# A minibinder against an F-box protein from Chloropicon roscoffensis

The binder covered a mostly helical surface on an F-box domain-containing protein from Chloropicon roscoffensis. The patch ran from a phenylalanine-bearing loop across a band of tyrosine and tryptophan side chains, with charged residues around it.

Target sequence: MVSTKRRRRGKGTDTEPALVKALRQENEELREESARSREEIEGLKLRIAKLEAECKTSQEDEKEVKLPTEVWAIIAGKLDENDVCSFALVSKQLREAQVLAGRKLVTRPCSRFGYSVNFFTEDWCAYWSRKFNVHHTDPEVIKRVLYVAAYKGYLEVFKKYWSQGPQEKLSKLWDENTCHWAAYGGHLEVIKWLRAKGCPWGEVTSRSAALGGHLEVLQWMRAQDPPCPWTSDVCYRAASEGHLDILRWARSQGCPWNEEVTCAAAKGGHLKVLNWLIKEGCPYDKSKCRGAAVRGGECARKVLEWLDD

Starting minibinder, 70 residues: SINFGIDLSPDAHPGHDTLFKMMALIVVAGPDYPKLAKDAEKALNAWFKDGDDDSKKKLLEAVKKLQDAA

The binder met this surface mainly through its N-terminal loop and first two helices. Every structure here was computed, and every outcome was inferred from those models rather than measured. Each round of swaps was made on the best sequence so far, the working design.

## Helices 1 and 2 against the target

The first design, K21R/F48E, was predicted to bind far worse. In the binder, K21 had only grazed target R108, whereas F48 had nestled among target H180, W181, Y184 and L211. The variant could not be placed reliably. A carboxylate in that largely nonpolar site seemed the likelier culprit, though the swaps were not separated.

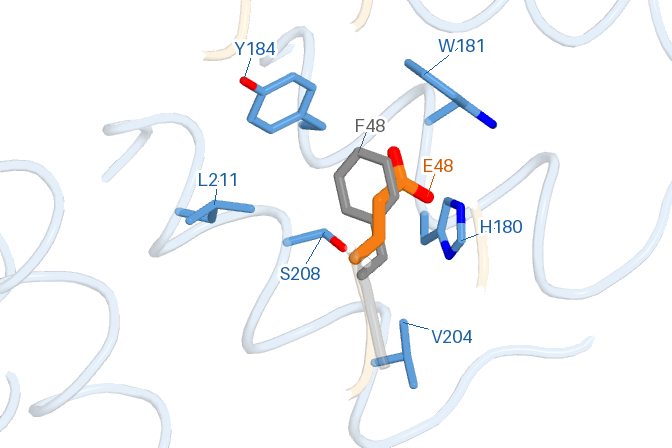
F48E overlaid on the earlier pose, with the old side chain gray, the new one orange, and target residues including H180, W181 and Y184 blue. Dashes in these pictures mark polar contacts in a single prediction; the text goes by what most predictions agree on, which may be fewer bonds.

S1P/V27Y was predicted to weaken binding greatly. Binder S1 had just brushed target L105, while V27, on helix 1, had rested against target R144. Tyrosine may have been too bulky there, but no trustworthy pose emerged to test the idea.

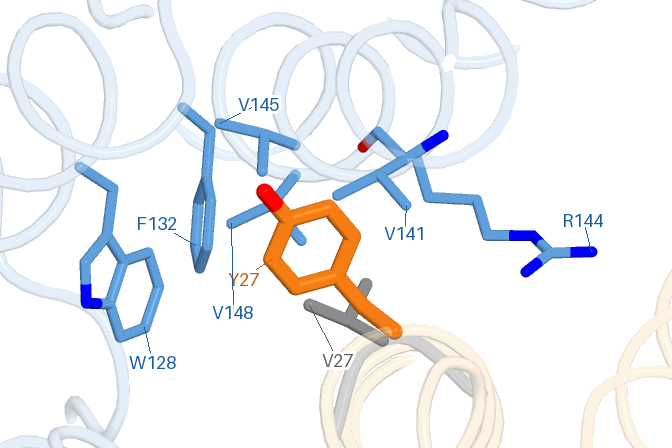
V27Y overlaid on the earlier pose, near target V141, R144 and V148.

With L19Y/E41K, predicted binding was much worse. Binder L19 had leaned on target Y184, and E41 had formed a salt bridge with target R144, despite lying near the acidic E140. A lysine might repel R144, although the uncertain pose and the second swap left the cause open.

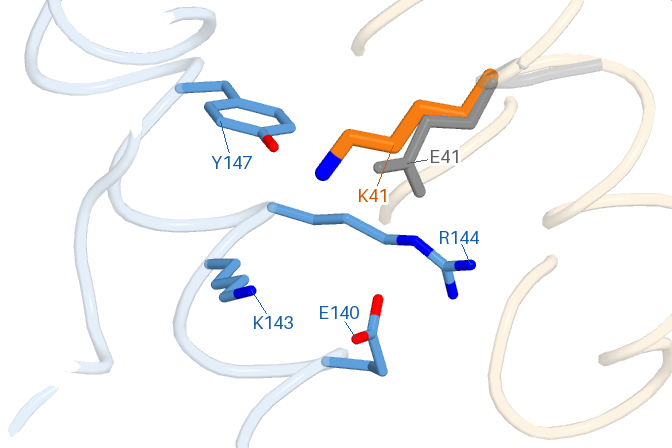
E41K superimposed on the earlier pose, beside target E140, R144 and Y147.

K49D alone was predicted to weaken binding sharply. This helix 2 lysine had lain against target V204, its backbone hydrogen-bonded to target R207, and the variant had no dependable placement. Aspartate could in principle keep a backbone bond, so losing the long aliphatic stem or the positive charge probably mattered more.

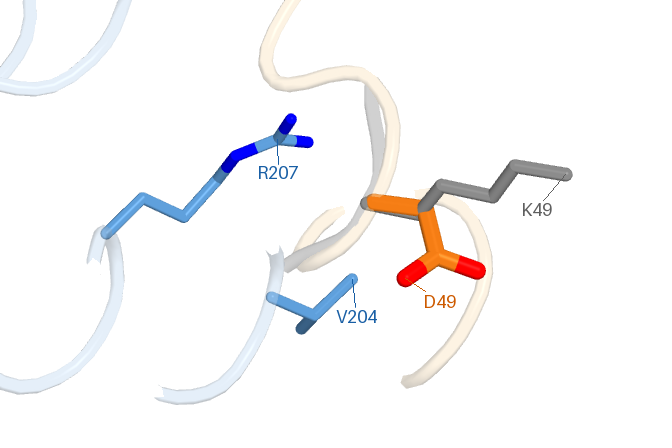
K49D laid onto the earlier pose, with target V204 and R207.

## The aromatic band and its charged rim

F20D/D53Y was predicted to bind worse. Binder F20 had sat among target F119, F120, Y151 and K152; aspartate kept only K152, now as a salt bridge. On helix 3, D53Y gave up a salt bridge to target K267 and found no lasting partner. New polar contacts, including binder K38 with target E140, apparently did not compensate.

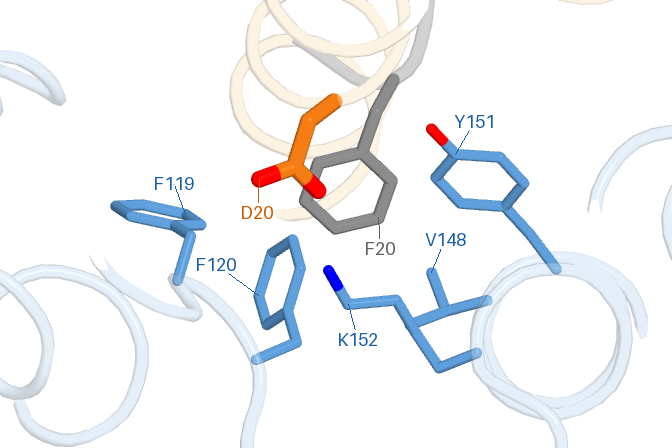
F20D among target F119, F120, Y151 and K152.

For E41I/F48M, the prediction was weaker binding. Isoleucine could not keep the binder's salt bridge to target R144, and methionine, though hydrophobic, offered no ring to target W181 and Y184. The modelled complex was too uncertain to show which loss counted.

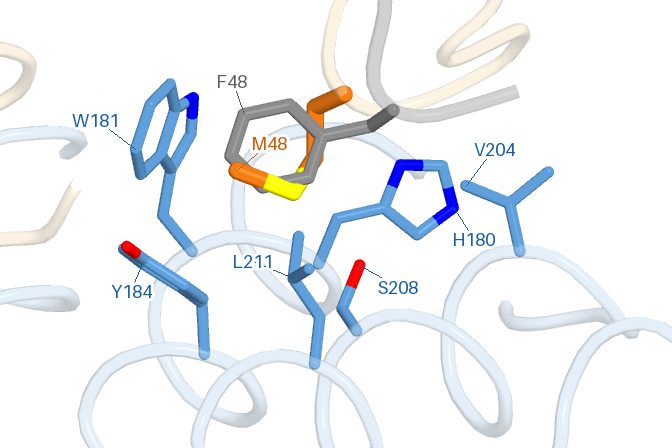
F48M beside target H180, W181, Y184 and L211.

P14L/D50K was predicted to strengthen binding and became the working design. Binder position 14, in the loop, had no persistent target contact before or after. D50 had skimmed target R207 and R237, whereas K50 made a backbone hydrogen bond to R207; meanwhile binder D53 lost its bridge to target K267. These contacts explained little, and either swap might have acted through the binder's own conformation.

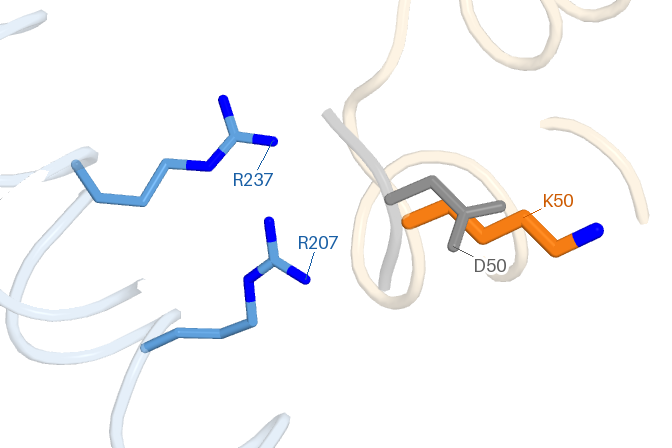
D50K near target R207 and R237.

## Along helix 1

The design carrying A24L/A37L was predicted to bind far worse. Binder A24 had fitted against target F119 and F120, and A37 had lightly touched target R144. No reliable pose resulted, perhaps because one or both leucines needed more room than the alanines had occupied.

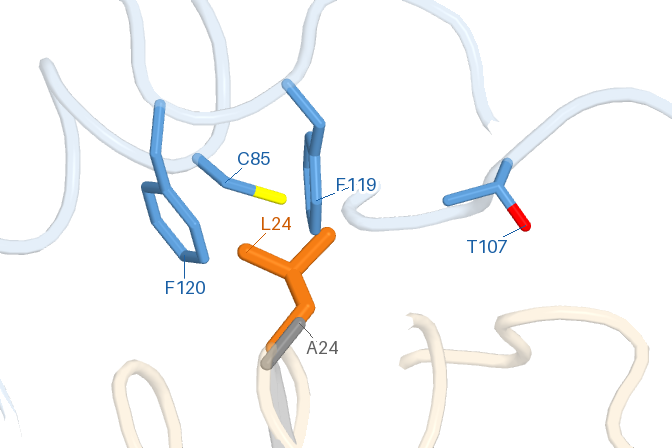
A24L overlaid on the earlier pose, near target F119 and F120.

A large predicted weakening followed H16L. The binder's histidine had hydrogen-bonded to target Y151 and the backbone of G212, while lying against Y184, with which it shared a backbone hydrogen bond. Leucine's side chain cannot hydrogen-bond, which plausibly explained why the model no longer settled on a placement.

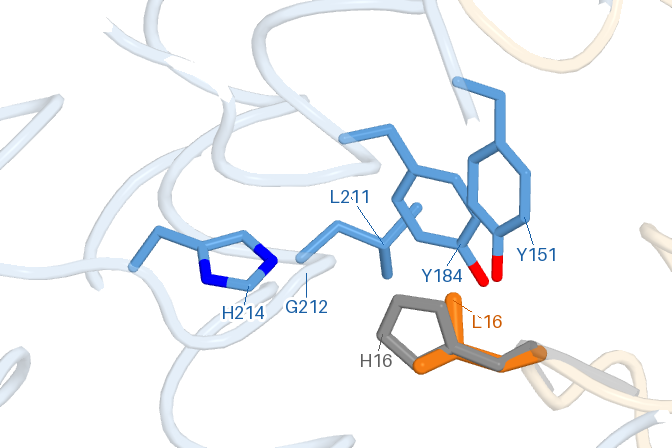
H16L superimposed on the earlier pose, with target Y151, Y184 and G212.

D17A/K38F was predicted to make binding much worse. In the working design, D17 had touched target C110 and hydrogen-bonded to S116, while K38 had paired with target E140. Both polar groups went at once and the pose became uncertain, so neither swap could be singled out.

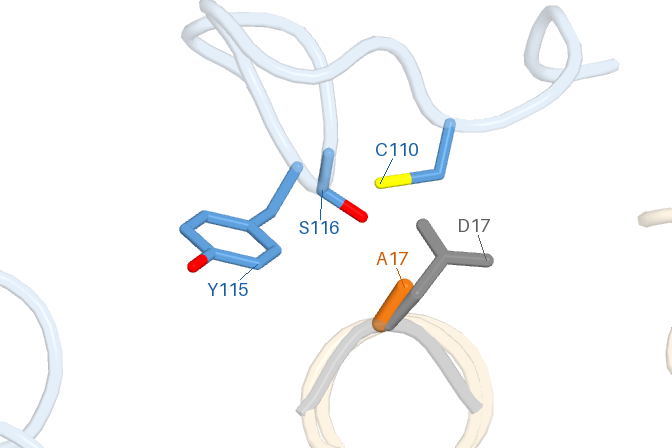
D17A laid onto the earlier pose, beside target C110, Y115 and S116.

On its own, L19H was predicted to weaken binding severely. The binder's leucine had covered target Y184, and the histidine variant could not be positioned with confidence. Together with the earlier tyrosine, this suggested a site better suited to an aliphatic side chain than to a polar ring.

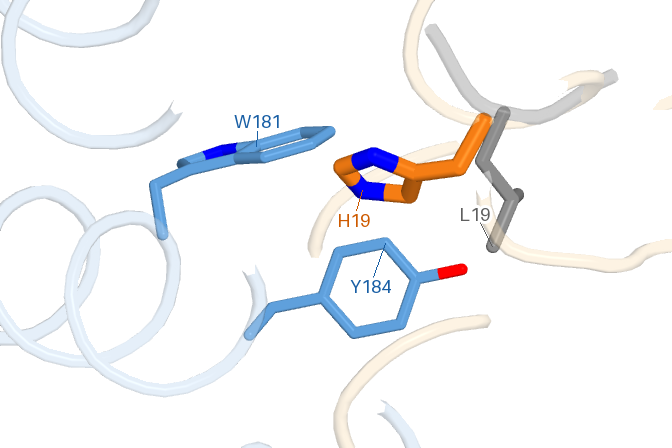
L19H overlaid on the earlier pose, with target W181 and Y184.

A24M/W47Y was predicted to bind much worse. Binder A24 had adjoined target F119 and F120, and W47 had rested on target L211; the new contacts were unreliable. Methionine, like leucine, may have crowded position 24, though neither was tried alone.

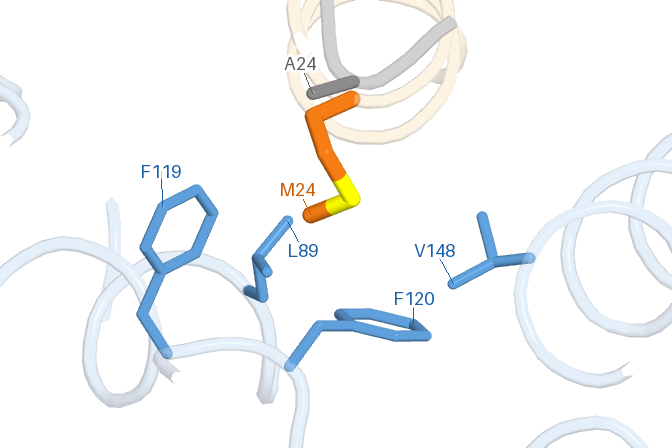
A24M near target L89, F119, F120 and V148.

Predicted binding weakened with F20S. Serine kept contact with target Y151 but gave up F119, F120 and K152. This isolated swap agreed with the aspartate design in suggesting that binder position 20 needed a large hydrophobic group to span the target's loop and helix.

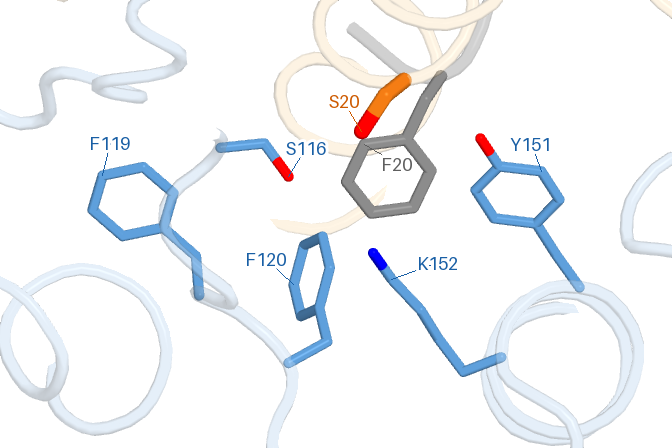
F20S among target F119, F120, Y151 and K152.

M23L was predicted to bind better and was carried forward. Leucine retained the methionine's contacts with target Y147, V148 and W181 while dropping Y151, and binder I2 parted from target R95. With no new partner gained, the benefit may have come from a less flexible side chain fitting the same hydrophobic site.

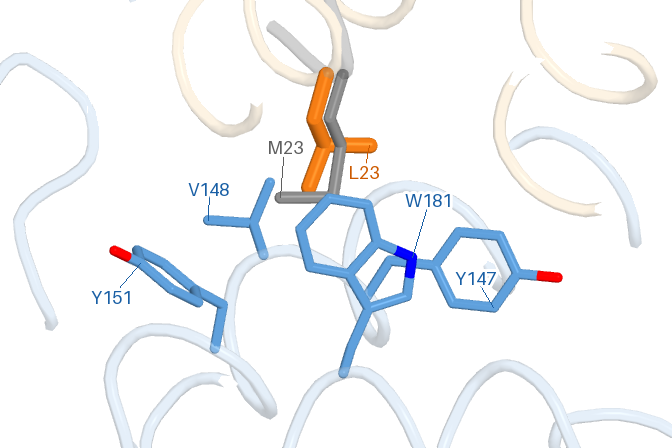
M23L against target Y147, V148, Y151 and W181.

## The outer and inner faces of helix 2

K35D/K42D was predicted to strengthen binding, and both swaps joined the working design. Neither position held a steady target contact before or after. Elsewhere, binder F4, V27 and E41 gained packing against target V117, W124 and R144, respectively, while the N-terminal loop lost contacts with target C85, L105 and T107. The effect looked indirect, possibly arising from the binder's more negative charge.

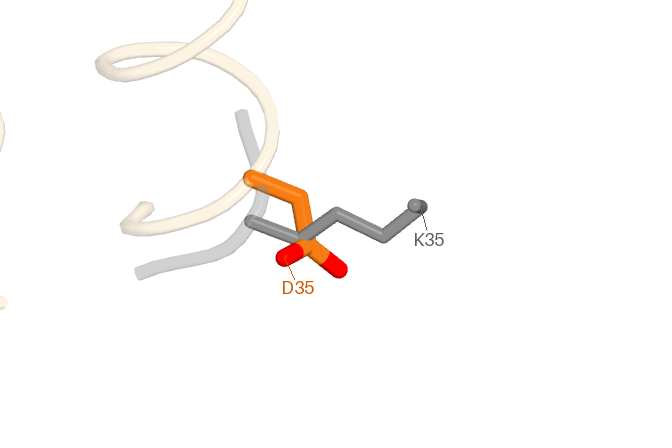
K35D, with no target residue close enough to be drawn.

With S1A/F48Q, binding was predicted to be far worse. Binder A1 merely grazed target K104 and L105. Q48 preserved the backbone hydrogen bond to target R207 but lost the ring's packing against H180, W181, Y184 and L211, the more probable cause. Binder contacts with target V117 and W124 also fell away.

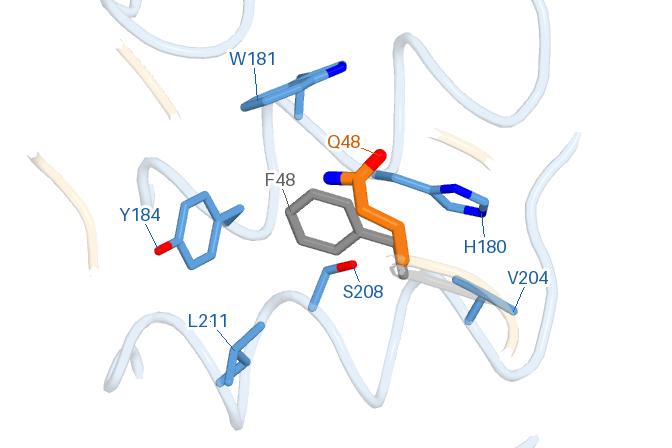
F48Q beside target H180, W181, Y184 and L211.

V28I/F48V was predicted to weaken binding greatly. Binder position 28 kept target F120 and exchanged F119 for C85, while V48 scarcely reached the site the phenylalanine had filled. As with methionine, hydrophobicity alone seemed insufficient there, although every swap at position 48 had a companion.

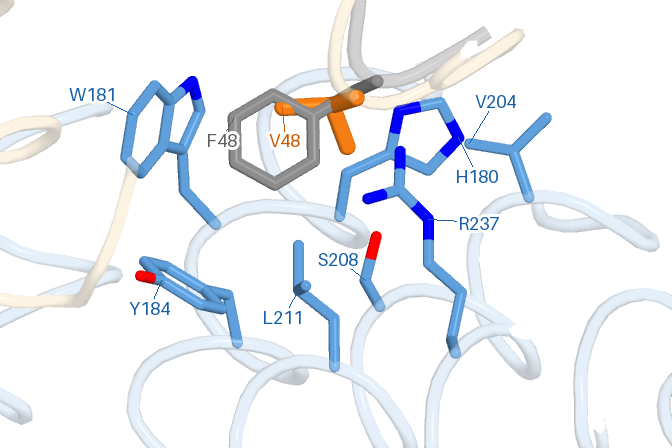
F48V with target H180, W181, Y184 and L211.

## The interface as a whole

The best design combined P14L/M23L/K35D/K42D/D50K and was predicted to bind far better than the start.

Final sequence: SINFGIDLSPDAHLGHDTLFKMLALIVVAGPDYPDLAKDAEDALNAWFKKGDDDSKKKLLEAVKKLQDAA

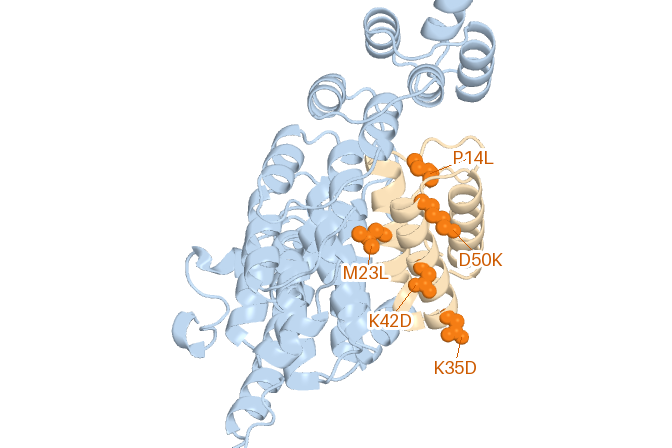
The final complex, with the target pale blue, the binder pale orange and side chains that differ from the start as orange spheres.

The predictions favored a binder with a closely fitted hydrophobic face on helix 1: aliphatic L19 on target Y184, aromatic F20 between target F120 and Y151, and leucine rather than methionine at position 23, against target Y147, V148 and W181. Beside these they favored the hydrogen-bonding H16, facing target Y151 and G212, and on helix 2 the long K49 over target V204.

Paired swaps pointed, less directly, to an aromatic ring at binder position 48 against target H180, W181, Y184 and L211, compact side chains at 24 and 27, and an acid at 41 opposite target R144. The predictions argued against replacing the hydrophobic anchors with polar or short side chains, adding bulk at close contacts, or stripping position 16 of its hydrogen bonds. They left most room for change at binder positions with little target contact, namely 14, 35, 42 and 50.